The target was a DUF2564 family protein from Paenibacillus, or possibly one domain of it. The site was a largely helical surface with an adjoining loop, and the binder was a 116-residue nanobody. The structures and effects described here are a model's predictions and have not been verified by measurement.

Target sequence: MTKGEQHQESIKHAEEHAESAIMAAQRAEAMLHDALITSDPQQLRAAQARVTQTQHDIVEARKHMVEFSTMEPFEQQLSSKSEDLHKASVDMVIAKDKSKLPKQVR

Starting nanobody sequence: EVQLVESGGGLVQAGGSLRLSCAASGSIFSIVETGWYRQAPGKQRVVVASISDDGSTNYSNSVKGRFTISRDNAKNTVYLQMNSLKPEDTAVYYCWLLNDLGLFYWGQGTQVTVSS

Folding the sequences together gives this model.
């Protein structure tokens, strides 16, 4: 394998990592949207856990992309998804405060 | 919200030194990594240096031995000491900050111009 082929393979892996994080963010947003509609405390907790994991995935994807500095097509999408997830997390905190997510649901 | 303000840029002769500073304010808890990019006209943005929350540092090969990144956690400020500057170091330098929520912030940048 030539150096050019190794470099292209590394770029491909970083691109796949970024795309996976973007897709995970889309799924987390959908999950949170559904949880906010139902206001179910268990679904809200599951959505928060998913959002937290996805934020971690985005951090790792950004670190991977920084190594190659040539991942500009995904930089805008990752930034947009990071902002969307942050806004969604804020909306979830507001929903929890309004619903007073019950500890007595049994 | 996080705001980053860079300072310390300017015009310097080749072989000279500059020290860049980046002051962070706002909700800056849980920083995973911070550092500097630079972008020269018509070129892609490249990472220059980074420092992680455990204090480990990383440098691009083009600046190793000449640039030193450091930070002062009490002041929420990151520094880039740039020595032995060359004309190819001419660029806009941006500091950046990545938190553990995946949010990535950068400032407006500071111009560094190295004349022959």

Numbering runs sequentially along each chain rather than by an antibody scheme. At the start, the nanobody's CDR3 lay against target V59, R62, S82, E83 and H86, while its framework V47 rested on target V66. Each candidate was one mutation of the baseline, the best design up to that point.

## Candidate 1: F104A

Binder F104, in CDR3, lay against target R62. From what the model said, F104A likely had little effect on binding, and the baseline stayed. Alanine only grazed R62, while binder framework Y37 gained contact with target M71. That contact may have offset the loss of the ring.

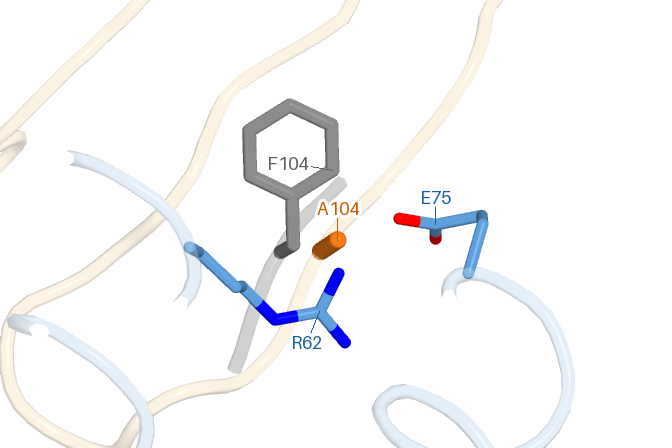
F104A near target R62 and E75, with the old side chain in gray, the new one in orange and target residues in blue. Throughout, dashed lines are the polar contacts of just the one model drawn; the discussion ignores those that don't recur across predictions.

## Candidate 2: F104T

F104T replaced the same ring on target R62 with threonine. The predicted outcome was a loss of affinity, and the mutation was dropped. The model could not place this binder reliably. Since alanine was tolerated, small size alone was an unlikely cause; threonine's hydroxyl or its branching near the backbone may have fitted poorly.

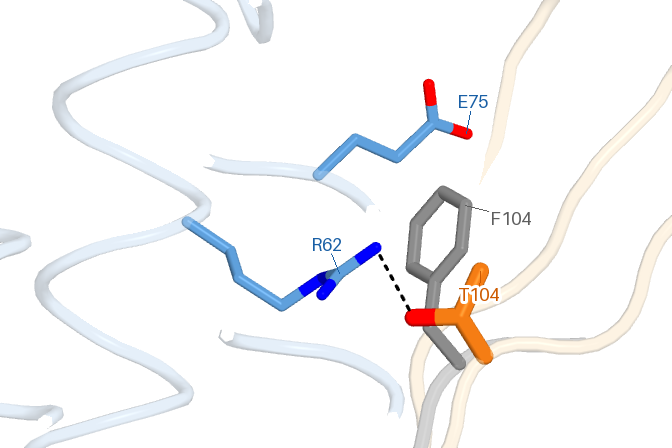
F104T with target R62 and E75.

## Candidate 3: E33Y

Binder E33, in CDR1, only brushed target K63. The binder bearing E33Y was predicted to stick about as well as the baseline, which was retained. Tyrosine lay against target K63 and V66. The added packing may simply have balanced the loss of a negative charge near the lysine.

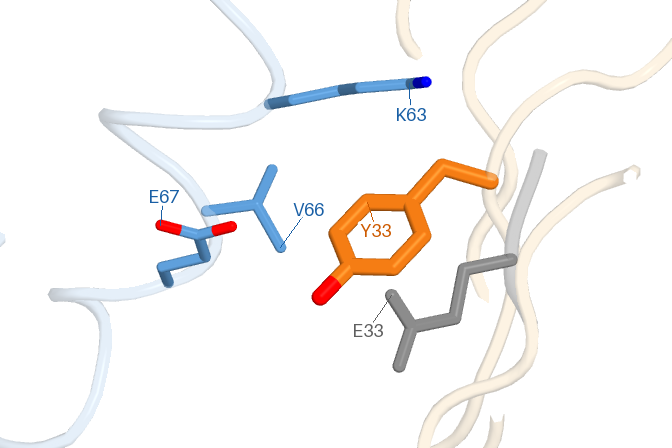
E33Y with target K63, V66 and E67.

## Candidate 4: L101K

Binder L101, in CDR3, made marginal contact with target Q55. According to the model, L101K likely diminished binding, so it was set aside. No dependable pose emerged. The leucine's slight contact did not explain the loss, though a new positive charge may have been unwelcome on a helix carrying target R62 and K63.

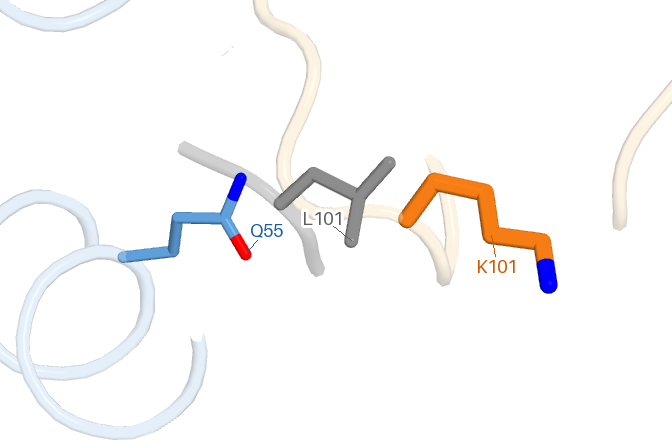
L101K overlaid on the baseline pose, with target Q55.

## Candidate 5: L98Y

Binder L98, in CDR3, sat against target V59 and R62. For L98Y, the prediction was a loss of affinity, and leucine stayed. The binder's placement became uncertain. A rigid, bulky ring probably did not fit where leucine met the valine and the arginine's side chain.

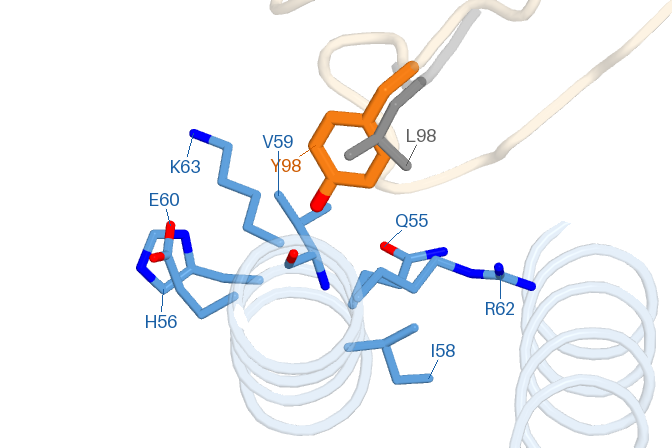
L98Y overlaid on the baseline pose, with target residues including V59, R62 and K63.

## Candidate 6: F104M

F104M exchanged the binder's ring on target R62 for a flexible chain. This binder was predicted to stick better than the baseline and took its place. Methionine kept the R62 contact and also reached target M71. Long, unbranched and nonpolar, it plausibly bridged the helix and the loop in a way that phenylalanine, alanine and threonine did not.

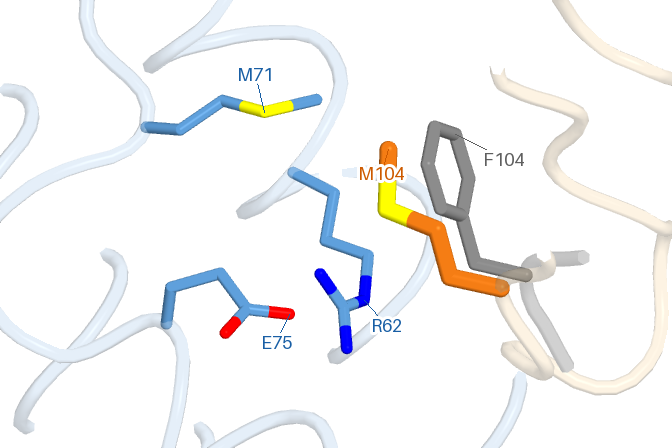
F104M with target R62, M71 and E75.

## Candidate 7: L98A

In the new baseline, binder L98 rested on target R62. The model indicated that L98A likely weakened binding greatly, and it was discarded. No trustworthy pose remained. Alanine presumably left a gap against the helix; together with the tyrosine result, this suggested a need for intermediate size.

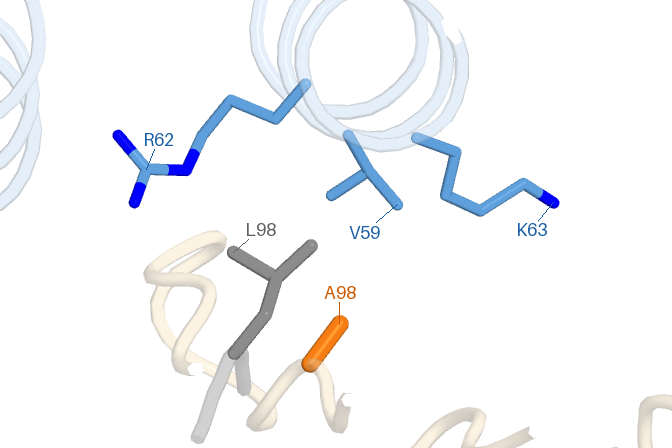
L98A with target V59, R62 and K63.

## Candidate 8: N99D

Binder N99, in CDR3, grazed target V59. N99D brought essentially no change in predicted affinity and was not carried forward. Aspartate grazed V59 too, and elsewhere binder N58 met target E67. The two side chains have nearly the same shape, and the charge apparently mattered little at this lightly engaged position.

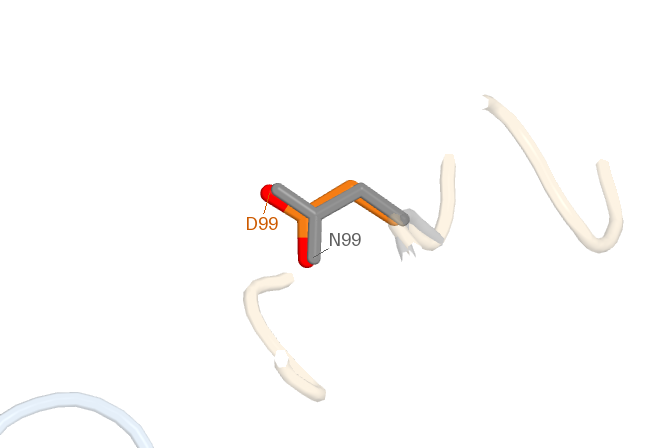
N99D, with no target residue close enough to be drawn.

## Candidate 9: G102D

Binder G102, in CDR3, formed a backbone hydrogen bond to target S82. The binder bearing G102D was expected to stick far worse than the baseline, so glycine stayed. The model found no convincing arrangement for the complex. Glycine permits close approach and unusual backbone angles, either of which aspartate could have spoiled.

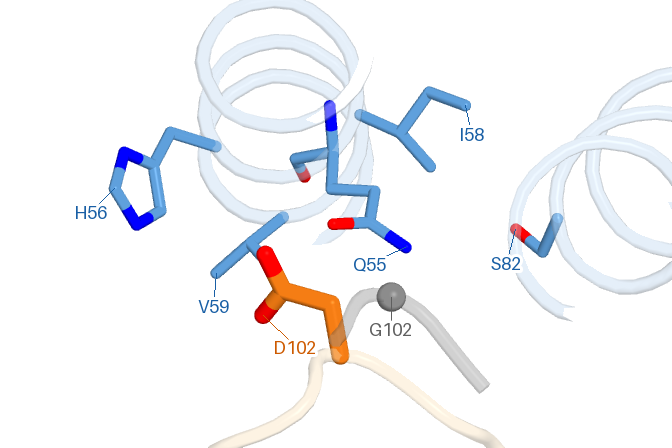
G102D overlaid on the baseline pose, with target residues including I58, V59 and S82.

## Candidate 10: S50E

Binder S50, in CDR2, lightly touched target V66. From the model, S50E likely diminished binding severely, and it was rejected. Its pose could not be settled. Glutamate may have forced a larger, charged group against the nonpolar valine and close to the like charge of target E67.

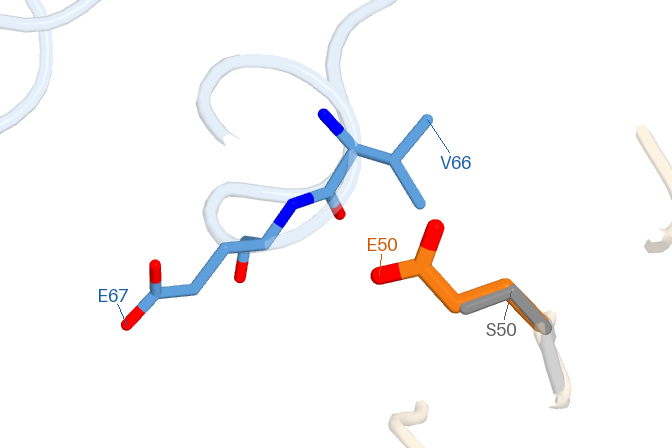
S50E with target V66 and E67.

## Candidate 11: L98R

L98R put arginine in place of the binder leucine resting on target R62. The predicted outcome was lower affinity, leaving the baseline unchanged. There was no reliable pose to inspect. A long, positive side chain was probably a poor neighbor for target R62 and K63.

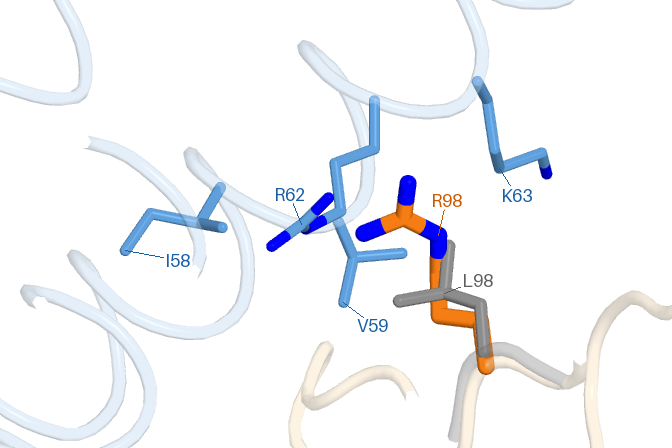
L98R overlaid on the baseline pose, with target I58, V59, R62 and K63.

## Candidate 12: L98Q

L98Q swapped that same leucine on target R62 for a neutral amide. This binder was predicted to stick far worse than the baseline and was not kept. Its placement was again uncertain. Glutamine is close to leucine in size, so the position seemed to need nonpolar character as well as suitable bulk.

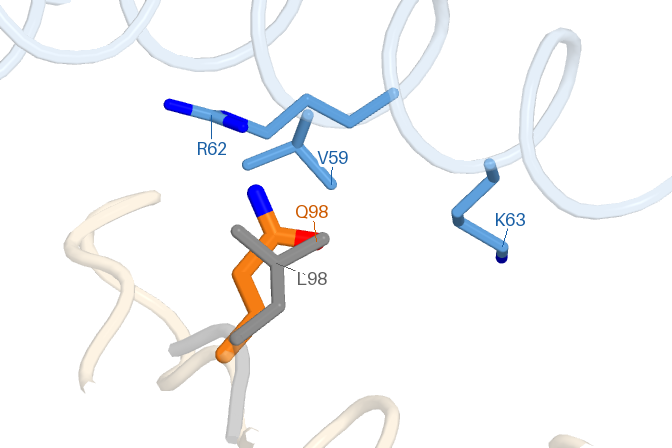
L98Q with target V59, R62 and K63.

## Candidate 13: D100N

Binder D100, in CDR3, made only glancing contact with target H56 and V59. By the model's account, D100N likely enhanced binding greatly, and it joined F104M in the baseline. Asparagine brushed target Q55 and V59. Elsewhere, binder F29 came to rest on target H86, while binder M104 lost contact with target M71. The light local contacts did not explain so large a gain; removing the charge may have eased burial of CDR3 or let it settle differently.

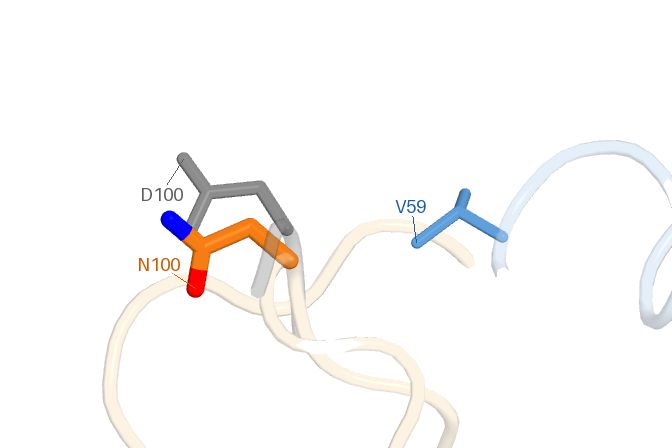
D100N with target V59.

## Candidate 14: M104F

Binder M104 now lay against target R62, and M104F restored the original ring. The prediction was a large loss of affinity, so methionine remained.

Phenylalanine contacted target R62 and M71. Binder N58 gained hydrogen bonds to the backbone of target V66 and E67, and binder L103 met target H86. However, binder V47 lost its packing on target V66 and its backbone hydrogen bond to target S69, and binder L101 lost its backbone hydrogen bond to target S82. The rigid ring seemed to have shifted the binder off these anchors, and reaching M71 was evidently not enough.

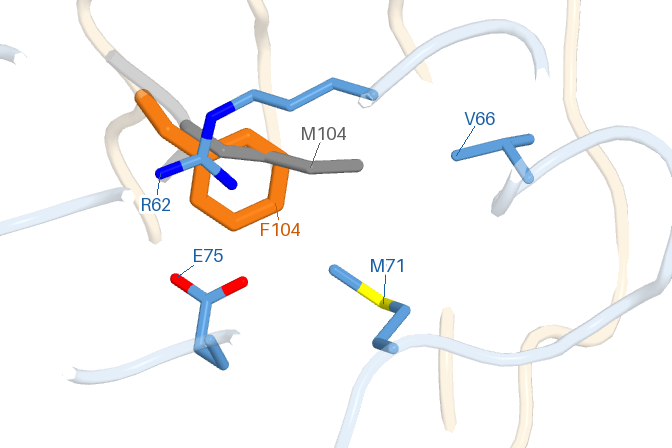
M104F with target R62, V66, M71 and E75.

## Candidate 15: L98I

Binder L98 was in contact with target V59 and R62. The binder bearing L98I was predicted to stick better than the baseline and replaced it. Isoleucine lay against target R62 and K63; binder L103 gained contact with target S79, and binder M104 regained target M71. Unlike the other substitutions here, this one kept leucine's size and nonpolar character. Its different branching probably fitted the hydrocarbon stems of the two basic residues better.

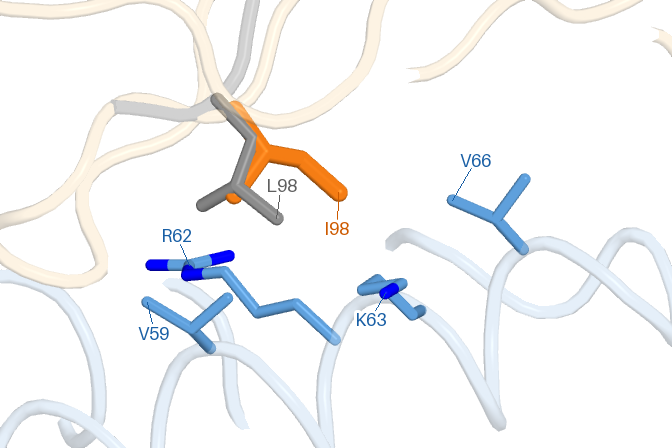
L98I with target V59, R62, K63 and V66.

## Candidate 16: G102D

G102D was tried on the updated baseline, where the backbone of binder G102 hydrogen-bonded to target R62 and S82. The predicted outcome was a steep loss of affinity, and glycine was retained. As before, no credible pose emerged. Even with R62 nearby as a possible charge partner, this close backbone approach apparently could not accommodate aspartate.

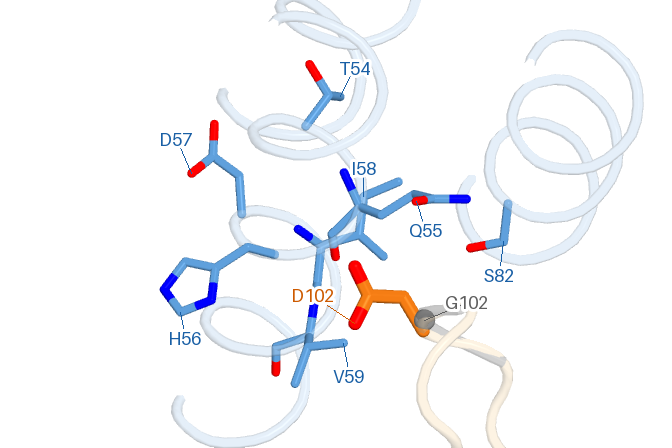
G102D overlaid on the baseline pose, with target residues including D57, I58, V59 and S82.

## Candidate 17: N99G

Binder N99 still only skimmed target V59. From what the model said, N99G likely diminished binding sharply, and it was dropped. Glycine skimmed V59 as well, so the contacts offered no explanation. Since aspartate had been tolerated earlier, a side chain here may have helped hold CDR3 in a shape that glycine loosened.

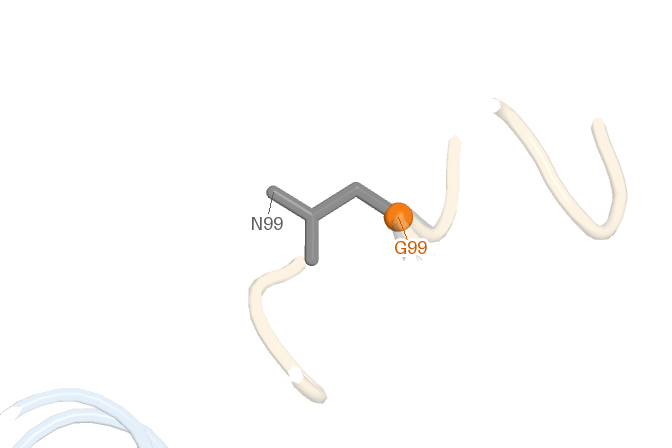
N99G, with no target residue close enough to be drawn.

## The final design and the target's preferences

The best design was candidate 15, carrying L98I, D100N and F104M. It was predicted to bind far better than the starting nanobody, with a confidently modelled interface.

Final nanobody sequence: EVQLVESGGGLVQAGGSLRLSCAASGSIFSIVETGWYRQAPGKQRVVVASISDDGSTNYSNSVKGRFTISRDNAKNTVYLQMNSLKPEDTAVYYCWLINNLGLMYWGQGTQVTVSS

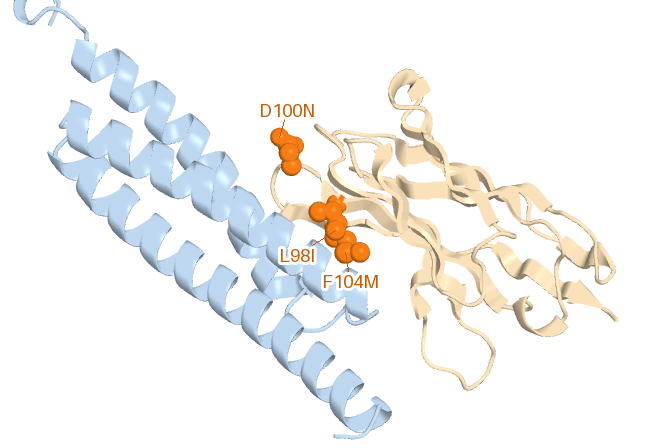
The final complex, with the target in pale blue, the binder in pale orange and the side chains that differ from the start as orange spheres.

CDR3 formed the center of the modelled interface. Binder I98, G102 and M104 converged on target R62, while binder L101, G102 and L103 engaged the helix bearing target S79, S82 and H86. Binder W96, V47 and M104 covered target V66. Framework Y37, R45 and V47 gathered around target M71, with a salt bridge from R45 to target E72 and a backbone hydrogen bond from V47 to target S69. These framework residues were never varied, so their individual worth was untested.

The predictions favored a medium-sized aliphatic residue at binder position 98, best of all isoleucine, and flexible, nonpolar methionine at 104. They favored neutral asparagine over aspartate at 100, asparagine or aspartate at 99, and keeping glycine at 102. They disfavored tiny, aromatic, polar or positive residues at 98, threonine or phenylalanine at 104, and glycine at 99, along with new charges such as glutamate at 50, lysine at 101 and aspartate at 102. Although the site carried many charges, the model mainly preferred well-fitted nonpolar side chains around target R62, with the neighboring backbone hydrogen bonds left intact.